The target was Thermus cytochrome c-552: MVRKRLMVGALLALGFWGVALAQDGAKLYSQYCSSCHQPTGLGIPNAFPALKGLDKLAQTDEGRVYLIRVVLFGLQGPLKVGNATYNGLMPGFGRQLSDAQVAALLNHVLSSFGNKNPKPITPEEVKKVRAKPVKPQDVAKGRP

The starting design was a 64-residue minibinder: QSLEELFKEAMRMNEQSFENMLKEIIAKYGAETPEGKERIKEAIEQFIQMVRILPQKYREVQQQ

Folding the sequences together gives this model.
């Protein structure tokens, strides 16, 4: 009797936990990113860049730190993406979002919009970046 | 879809996101608690930031 109830409870808890984590990232995207980057992640031409291709940045430590800095501290100033220059203007959300929420938000982006990042951003990575604040102008300059 | 329509929709989505955030904060923390008041303040500050950013970007793109 106890073993059967424990096994059923464990299965339900694991299933519910996995669904809840996925919804948190998508919900955070809707709350903080979707008005500018759009539900499609396509952005708005010449104003807010599309979010495809960010999984390439996430494959290096420098790119992962950059992505975390953008969410925590925002960015302001010229951004070079290939041969194009954008006037970057994005607020930081570090005061509103915990380390786990930043990780969930970034992992939603890095698994959506054509991105396929195999190595999730961790809350510990976010914690390390948060401990070393960077001005939005220096976030933009540091884009790999 | 015109550029103007995209920015109007972006502003509408920002307004809806703000309304939803307030409802969730009030439901979870209450409007009159210290935690609720602080989170409401942060949500208002974010909303104001976006109200400034969206028109600024629209003007910048139109001048290109």
């Amino acid at each position: 009797m106890v073993r059967k109830r424990l096994m059923v409870g464990a299965l339900l808890a694991l299933g519910f936990w996995g669904v809840a984590l996925a919804q948190d990232g998508a919900k955070l995207y809707s709350q903080y990113c979707s008005s500018c980057h759009q539900p499609t992640g396509l952005g708005i031409p010449n104003a807010f860049p599309a979010l495809k291709g960010l999984d390439k940045l996430a494959q290096t430590d420098e790119g992962r730190v950059y992505l975390i800095r953008v969410v925590l501290f925002g960015l302001q100033g010229p951004l070079k993406v290939g041969n194009a220059t954008y006037n970057g203007l994005m607020p930081g959300f570090g005061r509103q979002l915990s380390d786990a929420q930043v990780a969930a938000l970034l992992n939603h982006v890095l698994s959506s919009f054509g991105n396929k990042n195999p190595k999730p951003i961790t809350p510990e990575e976010v914690k390390k970046v948060r401990a070393k604040p960077v001005k939005p102008q220096d976030v933009a300059k540091g884009r790999p | 879809q015109s550029l103007e329509e995209l920015f109007k929709e972006a502003m509408r989505m920002n307004e809806q996101s703000f309304e939803n955030m307030l409802k969730e904060i009030i439901a979870k923390y209450g409007a009159e608690t210290p935690e609720g008041k602080e989170r409401i303040k942060e949500a208002i500050e974010q909303f104001i930031q976006m109200v400034r950013i969206l028109p600024q970007k629209y003007r910048e793109v139109q001048q290109q």

The site combined a helical stretch of the target, from Lys27 to Cys36, with loops bearing Ile44, Phe48, Leu89, Pro91 and Phe93. Two binder helices lay against it. All structures and binding outcomes here were computed predictions, and none was measured. Each round mutated the template, meaning the best design so far.

## Round 1: Ile53 and Val61

With leucine in place of Ile53 and asparagine in place of Val61, the binder was predicted to bind more loosely. Ile53 had rested on target Phe48, Leu89 and Pro91, and Val61 on target Asn46 and Ala47. The variant could not be placed reliably, so disturbed packing was only a possible cause.

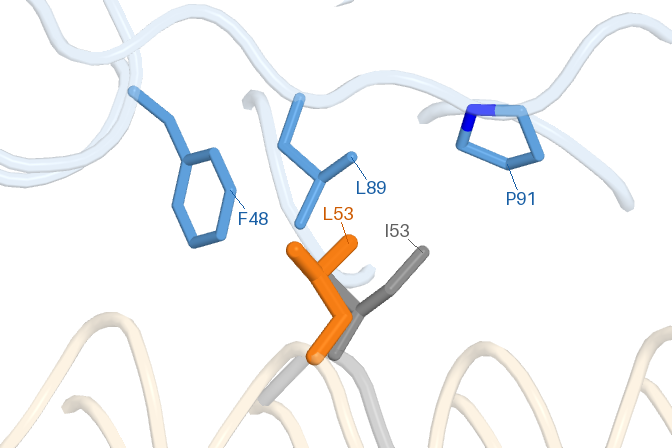
Leucine (orange) in place of Ile53 (gray), with target Phe48, Leu89 and Pro91 (blue). Throughout, dashed lines are the polar contacts of just the one model drawn; the text goes by what most predictions agree on, which may be fewer bonds.

## Round 2: Met13 and Gln49

Leucine in place of Met13 and methionine in place of Gln49 raised predicted affinity, and both were carried forward. Leu13 kept the contacts with target Ser35 and Pro39, while Met49 settled on target Pro91, which glutamine had only grazed. Binder Met50 also reached target Cys36. The added nonpolar contact may have outweighed a hydrogen bond lost between binder Lys57 and the backbone of target Ala47.

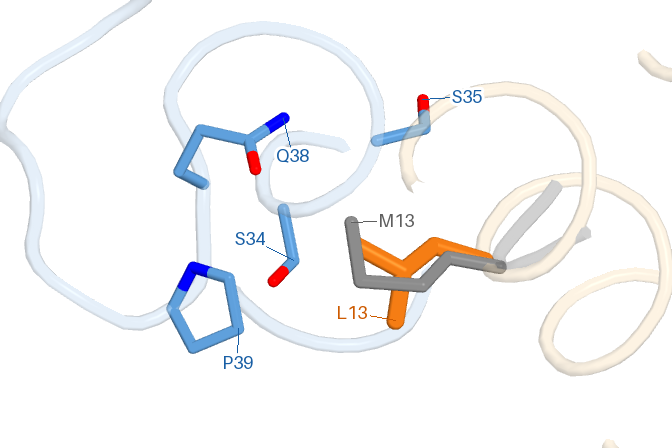
Leucine in place of Met13, beside target Ser35 and Pro39.

## Round 3: Leu13 and Glu42

Given valine in place of Leu13 and aspartate in place of Glu42, the binder was expected to bind less readily. The shorter valine traded target Pro39 for Ser34, and binder Ser17 moved its hydrogen bond from the backbone of target Gln31 to that of Ser30. A new salt bridge from Asp42 to target Arg95 apparently did not compensate.

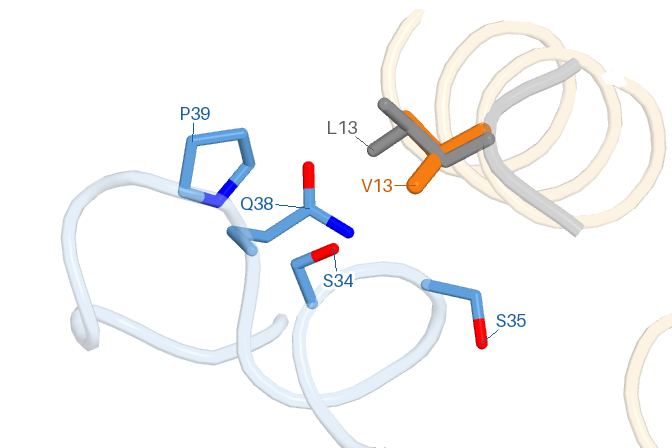
Valine in place of Leu13, beside target Ser34, Ser35 and Pro39.

## Round 4: Ser17 and Lys57

With glycine in place of Ser17 and leucine in place of Lys57, computed binding strength fell far below the template's. Ser17 had hydrogen-bonded to the target backbone at Gln31, and Lys57 at Asn87. Neither new residue had a side chain able to do so, and no dependable complex emerged.

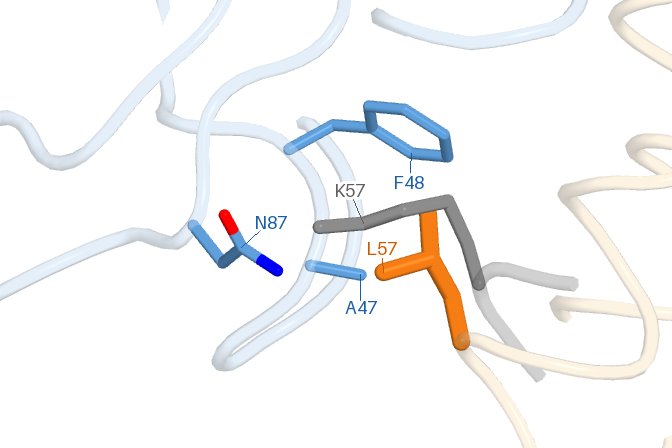
Leucine in place of Lys57, near target Ala47, Phe48 and Asn87.

## Round 5: Glu24 and Leu54

Between the template and a variant with threonine in place of Glu24 and tryptophan in place of Leu54, the template was by far the better predicted binder. The variant's placement was uncertain. Threonine could not replace Glu24's salt bridge to target Lys27, and tryptophan may have been too bulky where leucine had met target Phe48.

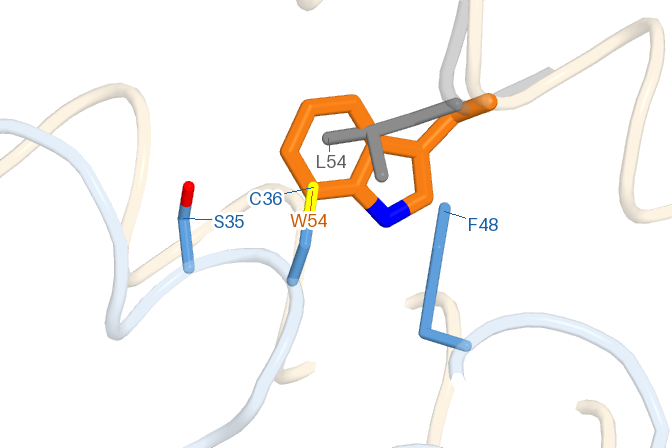
Tryptophan in place of Leu54, near target Ser35, Cys36 and Phe48.

## Round 6: Glu9 and Lys57

Leucine in place of Glu9 and tyrosine in place of Lys57 made the binder a much looser predicted partner, with no settled position. Glu9 had only brushed target Gln38, whereas Lys57 had lain along target Ala47 and Phe48 and bonded to Asn87. This second setback at position 57 suggested that lysine mattered, though neither round isolated it.

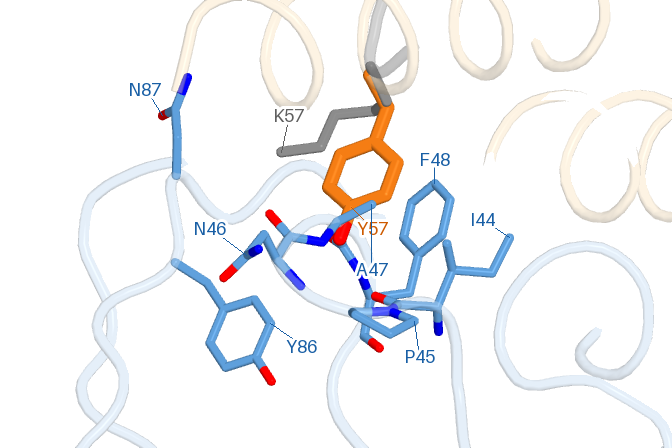
Tyrosine in place of Lys57, overlaid on the template's pose near target Ala47, Phe48 and Asn87.

## Round 7: Phe7 and Ile53

Once it had lysine in place of Phe7 and methionine in place of Ile53, the binder was modelled as binding far more loosely. Phe7 had covered target Ile44, Ala47 and Phe48, and Ile53 had met target Leu89. A charge probably suited this nonpolar patch poorly, but there was no trustworthy structure to confirm it.

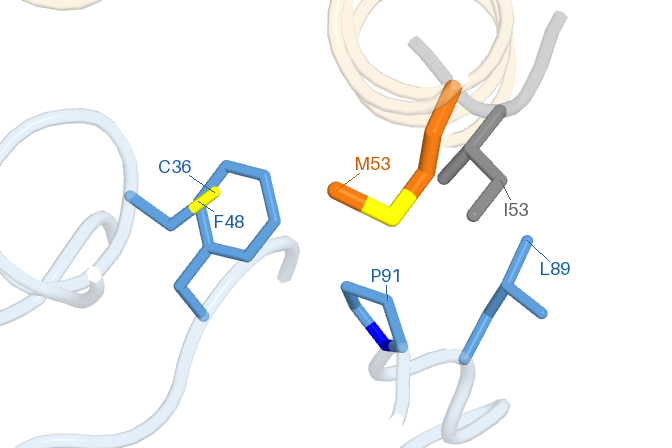
Methionine in place of Ile53, near target Phe48, Leu89 and Pro91.

## Round 8: Met21 and Glu42

Isoleucine in place of Met21 and leucine in place of Glu42 raised predicted affinity greatly, giving a new template. Ile21 retained the contacts with target Gln31 and Tyr32. Leu42 lay against target Arg95 and Gln96, which glutamate had scarcely reached, perhaps using the carbon stems of those polar side chains. Binder Ser17 also gained a hydrogen bond to the backbone of target Ser30. Neither mutation could be credited alone.

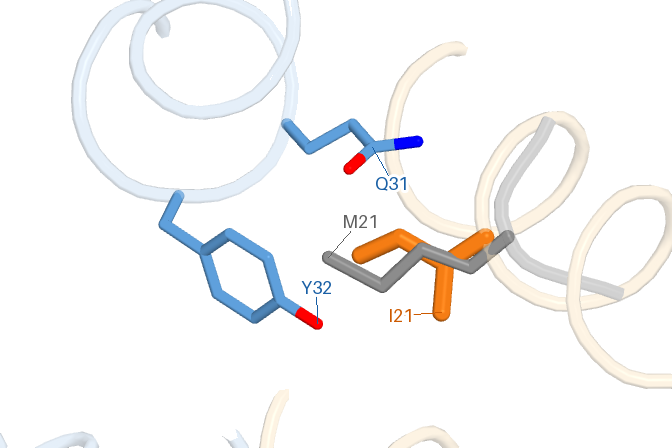
Isoleucine in place of Met21, beside target Gln31 and Tyr32.

## Round 9: Phe7, Gln46, Met49 and Val61

Carrying methionine in place of Phe7, phenylalanine in place of Gln46, glutamine in place of Met49 and isoleucine in place of Val61, the binder was expected to bind much less readily. The old residues had touched a broad target surface, including Ile44, Tyr32, Pro91 and Asn46. Without a credible complex, the loss could not be traced.

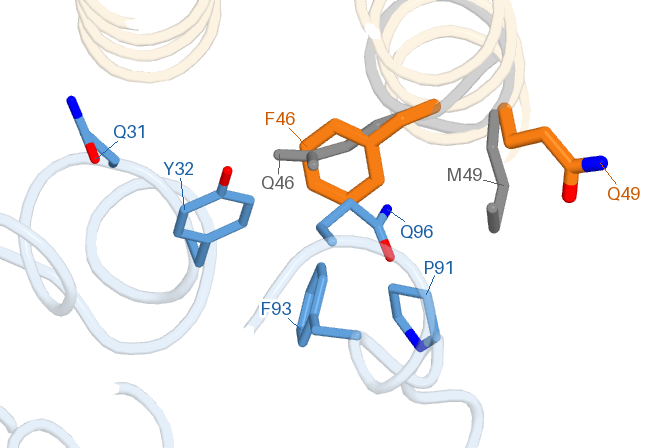
Phenylalanine in place of Gln46 and glutamine in place of Met49, overlaid on the template's pose near target Tyr32, Pro91 and Phe93.

## Round 10: Gln46 and Leu54

With methionine in place of Gln46 and isoleucine in place of Leu54, computed binding strength seemed level with the template's, so neither was kept. Met46 met target Tyr32 and Phe93 as glutamine had. Position 54 exchanged target Phe48 for Cys36, and binder Ile53 picked up target Pro91, apparently an even trade.

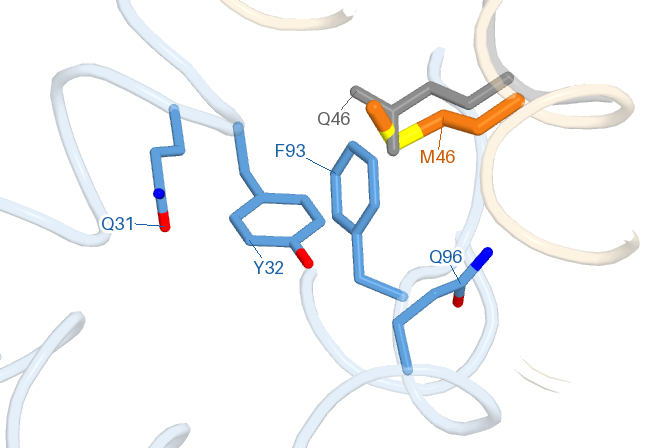
Methionine in place of Gln46, beside target Tyr32 and Phe93.

## Round 11: Phe7 and Leu42

Against a variant with methionine in place of Phe7 and phenylalanine in place of Leu42, the template was predicted to bind far better. Met7 held target Ile44 but lost Ala47, while Phe42 still met target Arg95 and Gln96. Losing one ring or accommodating the other may have been costly, though the contacts hardly explained so large a drop.

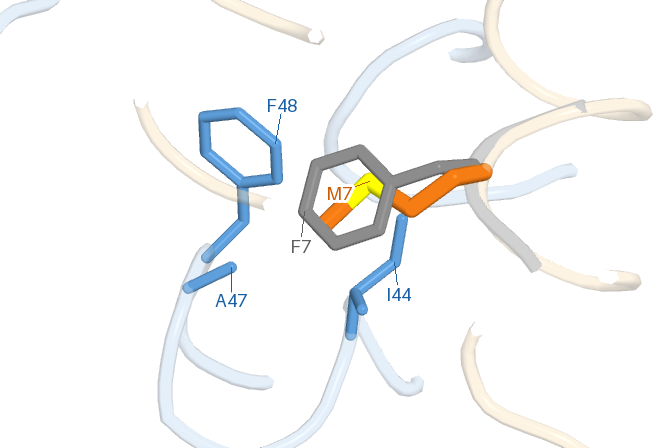
Methionine in place of Phe7, near target Ile44, Ala47 and Phe48.

## Round 12: Ala10, Ile21, Glu60 and Val61

Glutamate in place of Ala10, serine in place of Ile21 and leucine in place of both Glu60 and Val61 produced a far looser predicted partner, whose position was unresolved. Glutamate may have crowded target Ser35, Gln38 and Ile44, which alanine had skimmed. Serine was probably too small to cover target Gln31 and Tyr32.

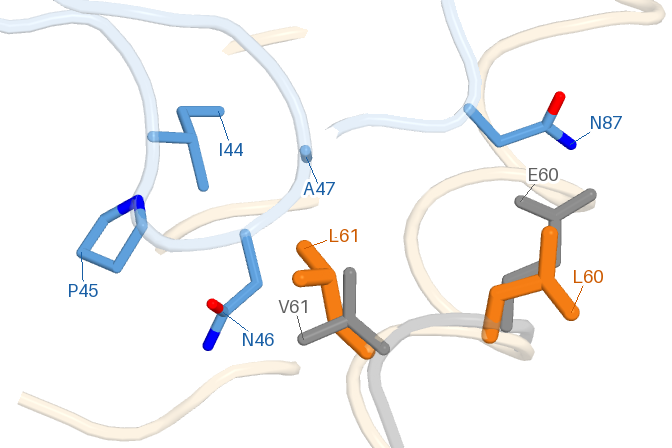
Leucines in place of Glu60 and Val61, overlaid on the template's pose near target Asn46, Ala47 and Asn87.

## Round 13: Ala10 and Leu13

With threonine in place of Ala10 and serine in place of Leu13, the binder was predicted to bind much more loosely. Thr10 gained hydrogen bonds to target Gln38 and the Ser35 backbone, but Ser13 lost target Pro39. Binder Leu6, Phe7 and Leu42 also released target Ile44, Ala47 and Gln96, respectively. The new bonds seemed a poor exchange for that packing.

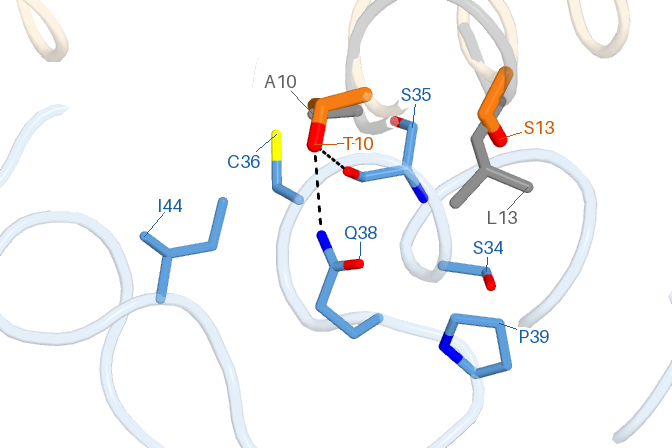
Threonine in place of Ala10 and serine in place of Leu13, near target Ser35, Gln38 and Pro39.

## Round 14: Ile21, Glu24, Glu38 and Glu60

Leucine in place of Ile21, histidine in place of Glu24, methionine in place of Glu38 and asparagine in place of Glu60 sharply lowered predicted affinity. Glu24 and Glu38 had formed salt bridges with target Lys27 and Arg95, respectively. Removing those charges was a plausible cause, although the variant's own contacts were uncertain.

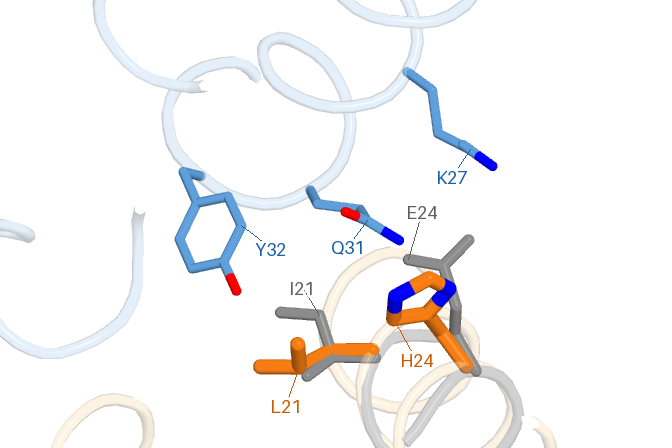
Leucine in place of Ile21 and histidine in place of Glu24, overlaid on the template's pose near target Lys27, Gln31 and Tyr32.

## Round 15: Ile21 and Leu54

Given threonine in place of Ile21 and methionine in place of Leu54, the binder was expected to bind less readily. Met54 kept target Phe48 and added Ser35 and Cys36. The smaller, more polar Thr21 lost target Tyr32 and only grazed Gln31, which may have cost more than methionine gained.

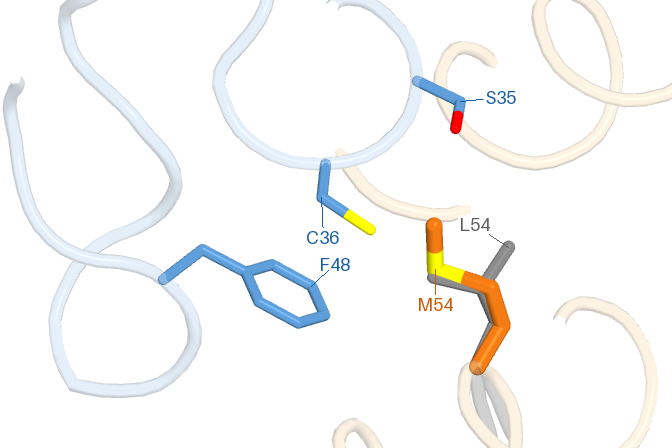
Methionine in place of Leu54, beside target Ser35, Cys36 and Phe48.

## Round 16: Leu42 and Val61

With aspartate in place of Leu42 and leucine in place of Val61, computed binding strength was lower than the template's. Leu61 preserved the contacts with target Asn46 and Ala47, although binder Phe7 lost the latter. Asp42 hardly reached target Arg95 and Gln96, consistent with leucine's packing there being useful.

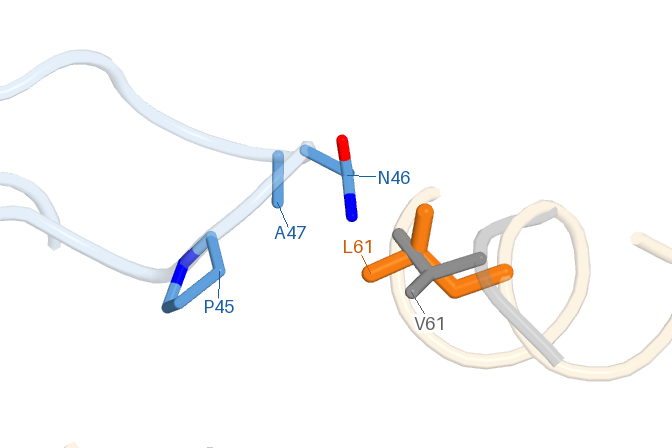
Leucine in place of Val61, near target Pro45, Asn46 and Ala47.

## Round 17: Glu9, Met49, Leu54 and Gln56

Between the template and a variant with glutamine in place of Glu9, glutamate in place of Met49, isoleucine in place of Leu54 and leucine in place of Gln56, the variant was the better predicted binder, and all four were kept. Gln9 gained a hydrogen bond to target Gln38, and Glu49 still lay on target Pro91, so that contact did not require methionine. Ile54 only brushed target Cys36 and Phe48, as Leu56 did target Leu89. The hydrogen bond may have helped, but was not isolated.

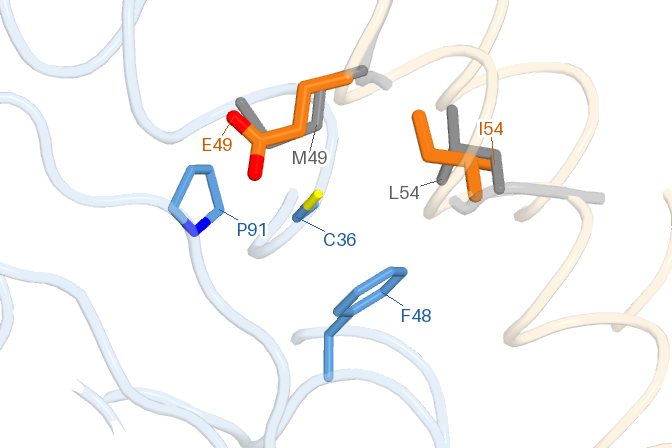
Isoleucine in place of Leu54 and glutamate in place of Met49, near target Cys36, Phe48 and Pro91.

## What the predictions favored

The best design combined rounds 2, 8 and 17 and was predicted to bind far better than the start, with a confidently modelled interface: QSLEELFKQAMRLNEQSFENILKEIIAKYGAETPEGKERIKLAIEQFIEMVRIIPLKYREVQQQ

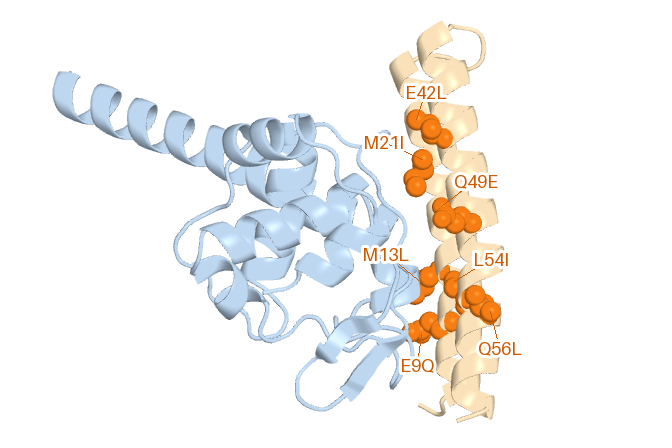
The final complex, with the target pale blue, the binder pale orange and side chains changed from the start as orange spheres.

On the binder's first helix, the predictions favored substantial nonpolar side chains: Phe7 on target Ile44 and Ala47, Leu13 on target Ser35 and Pro39, and Ile21 on target Gln31 and Tyr32. Polar links accompanied them, from Gln9 to target Gln38, Ser17 to the target backbone, and Glu24 to target Lys27.

On the second helix, they favored Leu42 against target Arg95 and Gln96, Ile53 on target Phe48, Leu89 and Pro91, and Lys57 reaching the backbone of target Asn87. Binder positions 46, 49 and 54 tolerated some variation.

They disfavored smaller residues at binder positions 13 and 21, aspartate at 42, and replacement of Phe7, Glu24 or Lys57, although every such inference came from combined mutations. New polar contacts did not rescue variants that gave up packing on target Pro39.